User: How can a nanobody grip a site where greasy helix and strand surfaces lie beside charged side chains, and where burying a polar group without a partner is costly? The target is an alpha/beta hydrolase fold domain-containing protein from Actinomycetes.

Target sequence: MSAAVDDGWDVLRHVVHDAAQWGIDPARVAVFGESAGSMVTALAAIRARESELPLRAQVMVNPCVDLTSTAFDYHSMAEHADSPTLTLEQMEFFRRLAVPEGADPRAVSPLYADDLSGLASALVVVPTLDPVADHGRAYADRLRAAGTPVQVSEHPGAGHAFLSMPGVVPQARAARARITEFLGDLLAG

Starting nanobody: QVQLQESGGGLVQAGGSLRLSCTTSGRTSSVNIMSWFRQAPGEEREFVGAIDVEDGVTDYADSVKGRFTISRDNAKNTFYLQMNSLKTEDTAVYYCAALVAFGRGFLILADYWGQGTQVTVSS

Predicted starting complex, target first:
């Protein structure tokens, strides 16, 4: 997982540095991820602020943001433990991959970052029947408290990974529309 | 690269209709979202509406809901903004923009813009 964050960050830097070659405005770049990809998104946004790399927006769909020993202490974890699309066993497996033996779990847990101010404007998409729903809510609360603009889009009745099921899960279409609106408003300026 | 060209702007009387076109060329397969924006003199650029290229889902600013419709013609690589029941407040330069994605799993999103087309709604 830390290698995935480093790789994602390297690609982001490359795109921004080479923006003119691609006909891209480097001041209007956004990042997007789902589930584990949202963790990469959140950490890349923090690195972008630290490196003064312009980043306009971050979109995090059903994010997992706490990989520490408290990862399972959220109400939504207990309430939706029977989720068919994210089991607690799968969650524990992701934690072990993301935090190798000897590594600091706080380093890959954006929820516990020291400073969440001045980040790219955020959209957090929360399907309400998701074990990690409260991860997303908690991160949005931390961003808001730090003064980073953040919007939360909750989707009642949707489960983890719902966004990829627009023909089957009706909430997926609404979530895609909300993401489209958010990115359109923000990238315009 | 992705290149965008707007057309179809002009002068129209209030209550009338106009259809704008945005023709795309280049690496069009990487386009995820097509959007329309507008900017009136002295105003900030304003979101009008957007369409997700993959599933056709649309969204619109409140000020244009029910009056404007975005559609696409895949065969012509062209997106349209149908503007009905036009008001003098709709007078602006209209831009199309393409949102392009780089990567997999973790996506980096950037936009490309057309040059704009003037729409003038007279009373």

Advisor: It has to match both shape and polarity. Here CDR3 lies against nonpolar target residues and pairs its backbone with the target strand at A30 and F32, while CDR2 aspartates form salt bridges with target R176. Numbering is sequential along each chain. All structures and binding effects here are computed predictions, not measurements.

User: What does F102W/I108V do in the nanobody's CDR3?

Advisor: It is expected to help, and becomes the working design. W102 keeps the contacts with target V15 and I24, and its larger ring also reaches W22. V108 meets target V11, L12 and V15, as isoleucine does. Neither mutation can be credited alone.

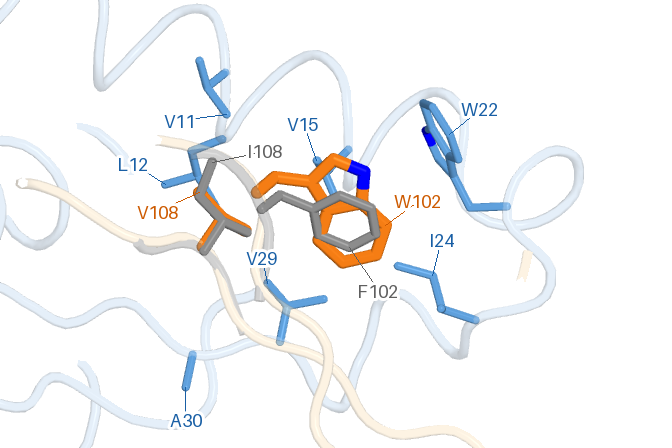
F102W/I108V near target V11, L12, V15, W22 and I24, with old side chains gray, new ones orange and target residues blue. Only one of the repeated predictions is pictured each time, with dashes for its possible hydrogen bonds; the text counts only contacts that most of the models share.

User: What about L99G/W102F?

Advisor: This mutant is far less likely to bind, by the model. In the working design, L99 grazes target L183 and L187, and W102 rests on target V15, W22 and I24. Both side chains shrink, but no reliable structure emerges to show the consequences.

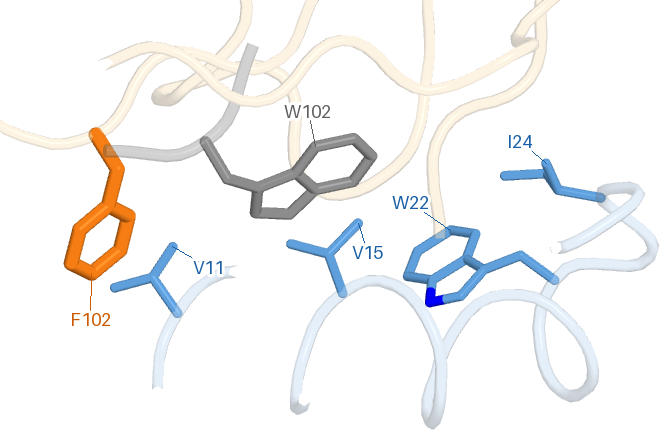
W102F beside target V15, W22 and I24.

User: And F106A?

Advisor: It is expected to reduce affinity, so F106 stays. The ring nestles among target G8, V31, V40, T41 and A44, whereas alanine reaches only V40, probably leaving a hollow. Binder V57 also loses target R173.

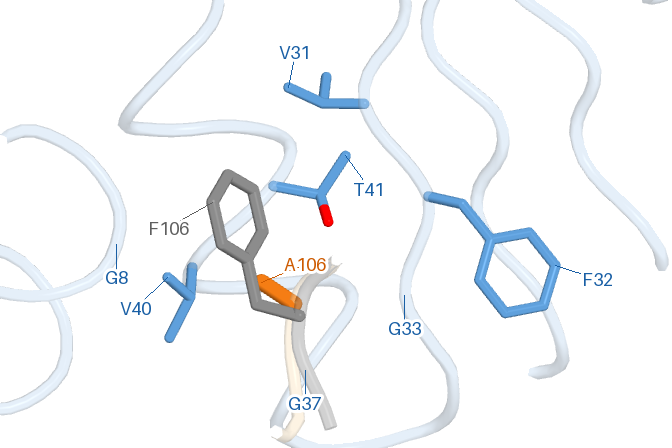
F106A among target G8, V31, V40 and T41.

User: How does F106T/L107I fare?

Advisor: It underperforms badly in silico. It replaces the F106 ring and the leucine whose backbone hydrogen-bonds to target F32. Beta-branched side chains may fit poorly here, but the mutant's placement is too uncertain to tell.

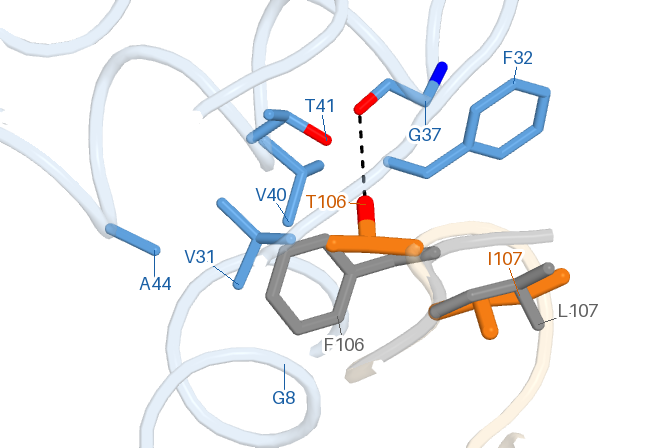
F106T/L107I near target V31, F32, V40 and A44.

User: What happens with L99V/W102S?

Advisor: It is expected to hurt greatly. Valine shortens the reach toward target L183 and L187, and serine removes the aromatic surface facing target V15, W22 and I24. Lost nonpolar packing is plausible, though the new contacts cannot be reliably assigned.

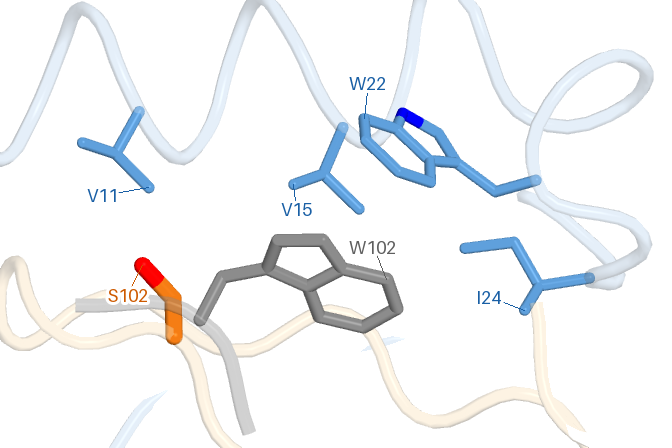
W102S, laid onto the earlier design's pose, near target V15, W22 and I24.

User: And R27Y/L99H?

Advisor: By the model, binding is much less likely. The light touches of R27 on target W22 and of L99 on target L183 and L187 give way to no lasting contact. Binder D111 also loses its salt bridge to target R28, which may contribute.

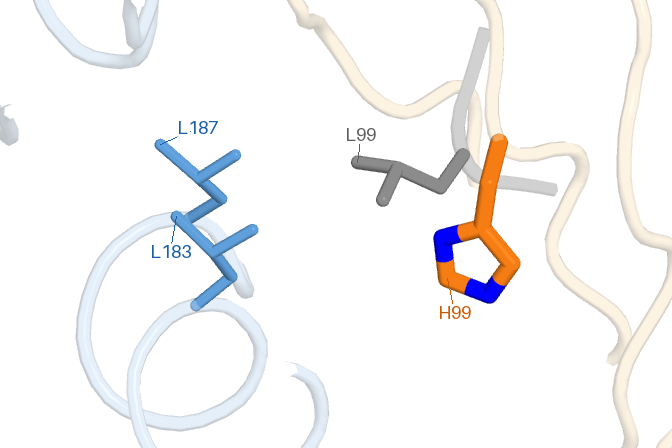
L99H beside target L183 and L187.

User: What does A101S/A110R do?

Advisor: It is expected to reduce affinity sharply. A101 has no consistent target partner, while A110 sits against target I24. A long, charged arginine may not fit there, but the mutant has no trustworthy pose, and the serine could matter too.

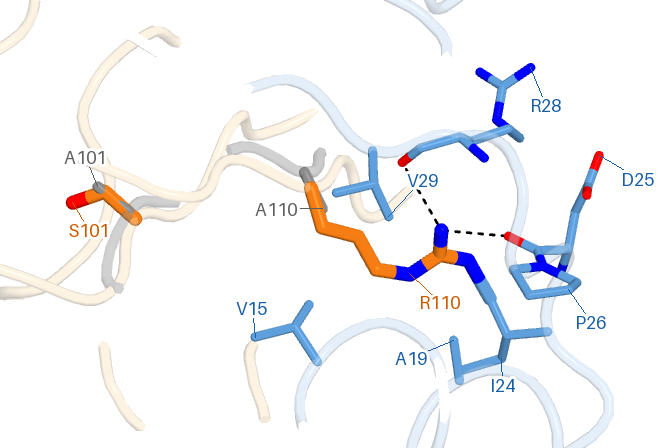
A101S/A110R near target V15, I24 and R28.

User: How about V31I/N32F, in CDR1?

Advisor: It outperforms the working design in silico and replaces it. Neither original residue holds a steady target contact, nor does I31, but binder F32 now meets target F32. Binder L99 settles against target L183 and L187, and binder V57 against target R176, suggesting that the pair tightens nearby packing.

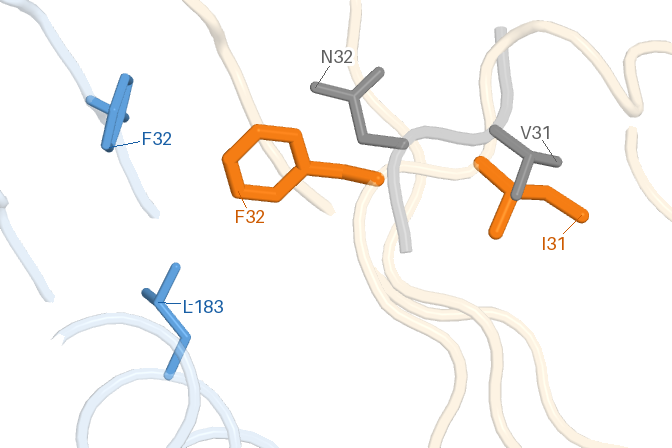
V31I/N32F near target F32 and L183.

User: What does F106V do on that background?

Advisor: It is expected to hurt. Valine touches target G37 and V40 but gives up G8, V31, T41 and A44. As with alanine, being nonpolar seems insufficient without the ring's reach.

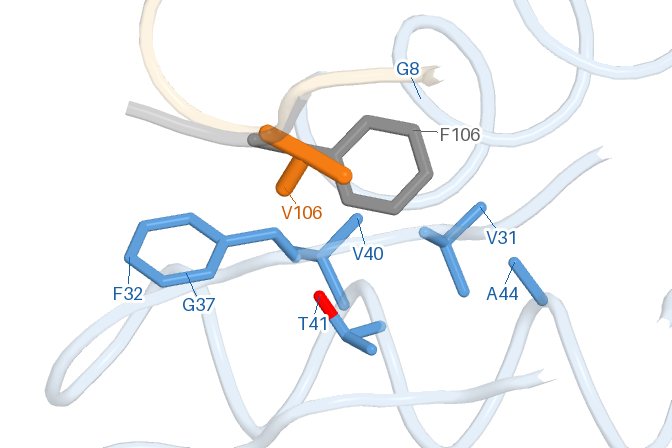
F106V among target G8, V31, G37, V40 and A44.

User: And W102Y?

Advisor: Predicted binding is about the same, and W102 stays. Tyrosine also covers target V15, W22 and I24, so either ring appears to serve.

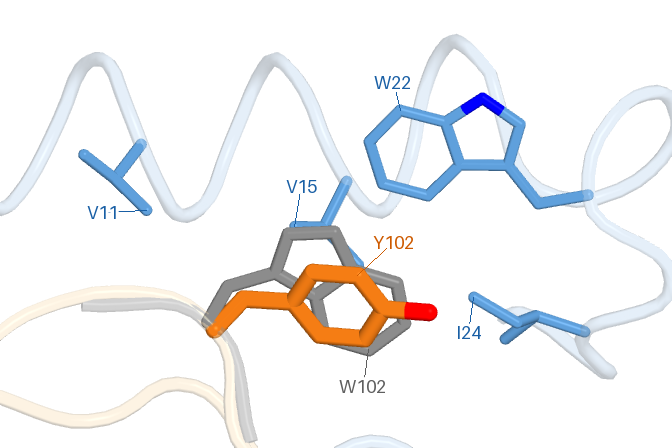
W102Y beside target V15, W22 and I24.

User: What about L109F?

Advisor: It underperforms by a wide margin in silico. Phenylalanine keeps leucine's backbone hydrogen bond to target A30 and its packing against A30 and L183, and adds target F32. However, binder F32 loses that same partner, and target R176 loses its salt bridge with binder D55 and its contact with binder V57. The extra bulk may displace neighboring loops.

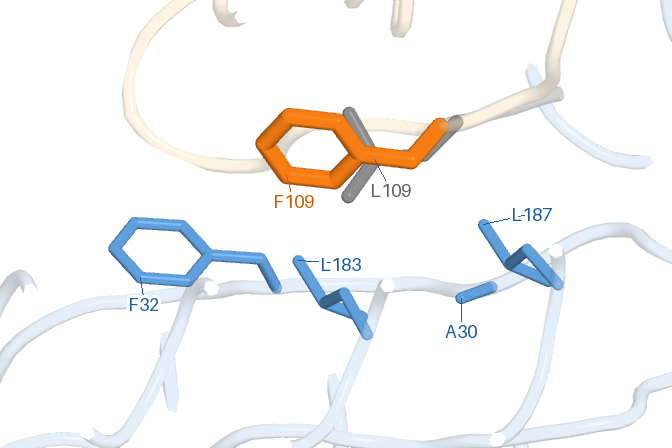
L109F near target A30, F32 and L183.

User: And D55L/L109A?

Advisor: This mutant is less likely to bind, by the model. L55 lies against target P166 and R176 but cannot form aspartate's salt bridge. A109 keeps the backbone bond yet loses the packing against target A30 and L183, and binder W102 slips off target I24. Either mutation could be responsible.

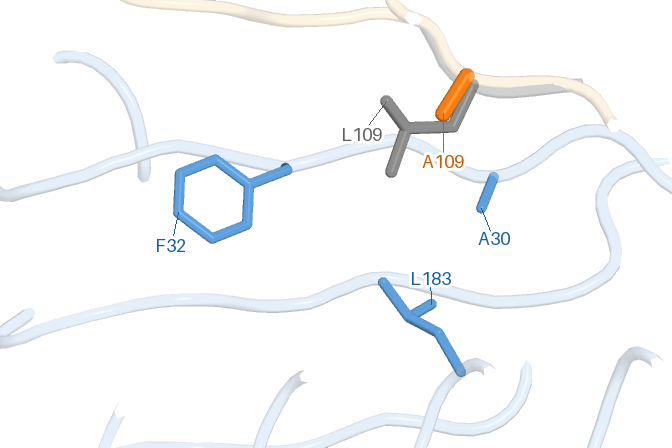
L109A near target A30, F32 and L183.

User: How does Y112R compare?

Advisor: It performs about equally in silico, so Y112 remains. Arginine hydrogen-bonds to the target backbone at G23 instead of W22, and keeps touching G23 and I24 while leaving W22.

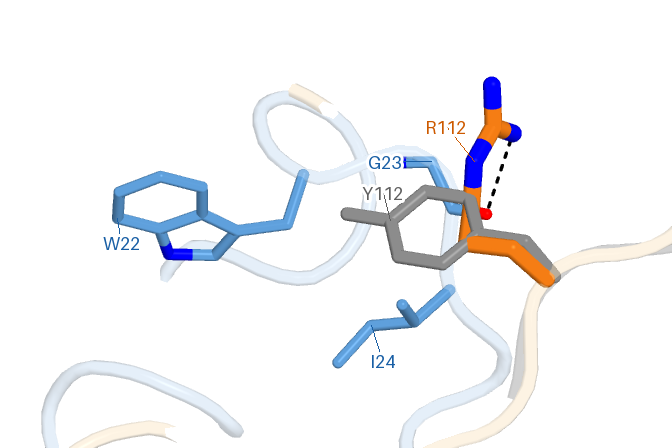
Y112R beside target W22, G23 and I24.

User: What about V57I/Y112I?

Advisor: Expected affinity is essentially unchanged, and the pair is not kept. I57 retains target R173 and R176 but drops A177. I112 retains only target I24, without the hydrogen bond, suggesting that tyrosine's other contacts are dispensable.

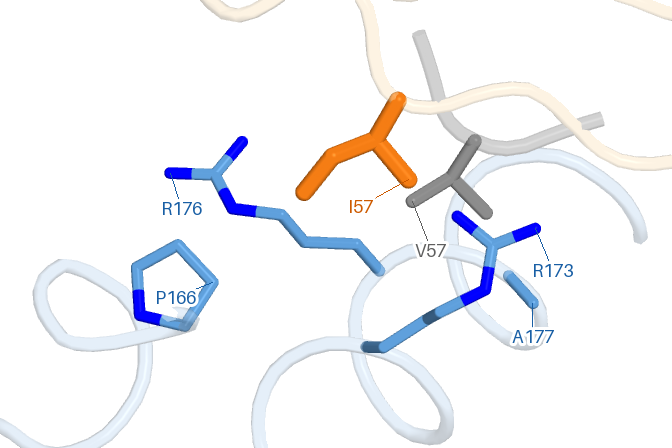
V57I near target R173, R176 and A177.

User: And L99Y/V108M?

Advisor: It is expected to hurt severely. L99 now leans on target L183 and L187, and V108 on target V11, L12 and V15. A buried hydroxyl or an overlong methionine might disrupt these patches, but there is no dependable structure to decide.

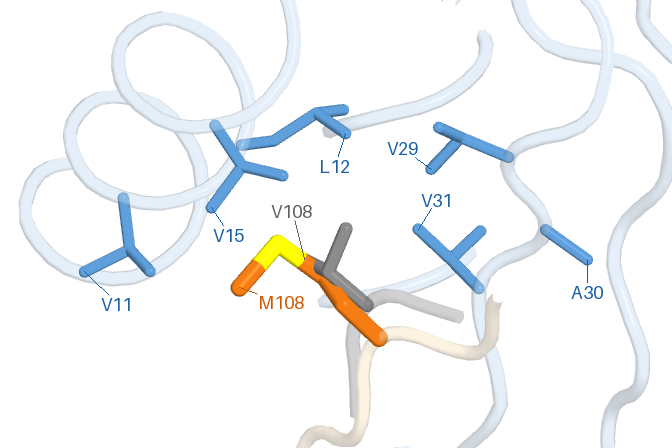
V108M near target V11, L12 and V15.

User: What does L99F do?

Advisor: It is expected to enhance affinity and joins the working design. The ring keeps target L183 and trades L187 for T180 and G184, plausibly lying flat where glycine leaves the helix open. Binder Q1, F37 and F47 gain target G23, E181 and A177, respectively. The benefit comes despite binder F32, V57 and W113 losing target F32, R176 and L187.

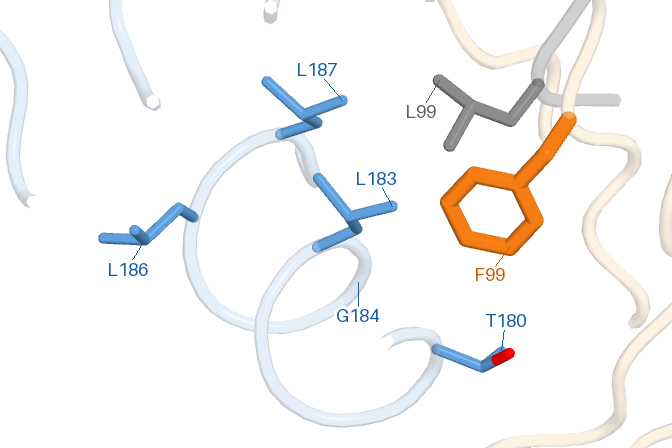
L99F beside target T180, L183, G184 and L187.

User: And A50F, in CDR2?

Advisor: This mutant is more likely to bind, by the model, and is kept. Alanine touches only target T180, while phenylalanine spans R176, A177 and T180. It probably covers more of the helix, including the nonpolar parts of arginine and threonine.

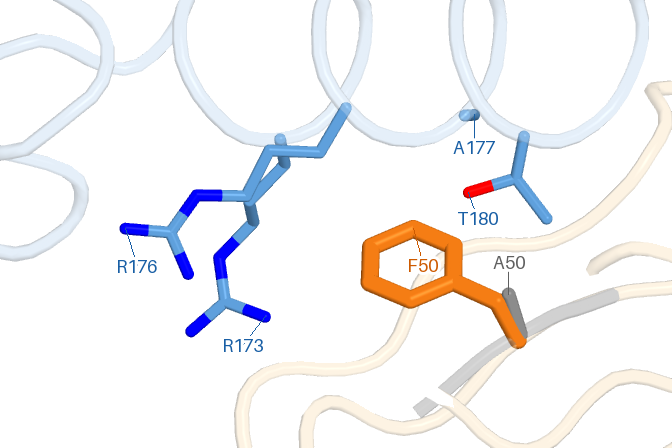
A50F beside target R176, A177 and T180.

User: Which design ranks highest overall?

Advisor: The one carrying V31I/N32F/A50F/L99F/F102W/I108V. It far outperforms the start in silico, with a confidently predicted interface.

Its sequence: QVQLQESGGGLVQAGGSLRLSCTTSGRTSSIFIMSWFRQAPGEEREFVGFIDVEDGVTDYADSVKGRFTISRDNAKNTFYLQMNSLKTEDTAVYYCAAFVAWGRGFLVLADYWGQGTQVTVSS

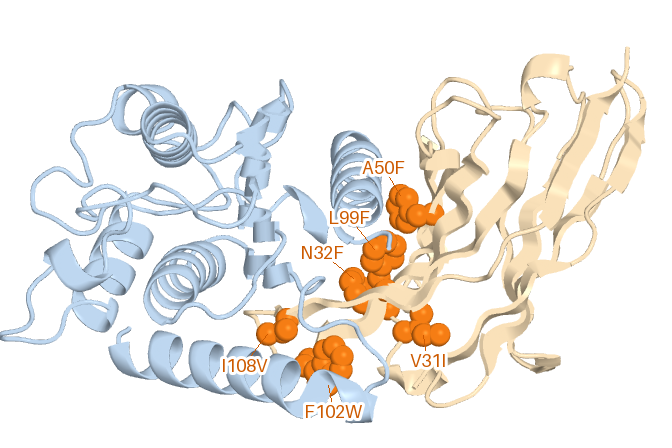
The whole final complex, with the target pale blue, the binder pale orange and side chains that differ from the start as orange spheres.

User: So what does this target want from a binder?

Advisor: The predictions favor a CDR3 that pairs its backbone with the target strand through binder L107 and L109, surrounded by well-fitted nonpolar side chains. On the binder, that means phenylalanine at 106, tryptophan or tyrosine at 102 and leucine at 109, with compact V108 and A110 alongside, though those are only varied in pairs. Binder F50 and F99 cover the target helix from R176 to G184. Binder D52 and D55 pair with target R176, and binder D111 with target R28, while binder positions 57 and 112 appear tolerant.

The predictions disfavor shrinking binder F106 or enlarging L109 to phenylalanine. Small or polar residues at binder position 99, serine at 102, arginine at 110 and loss of the salt bridges also look risky, though that evidence comes from mutants in which several things change together.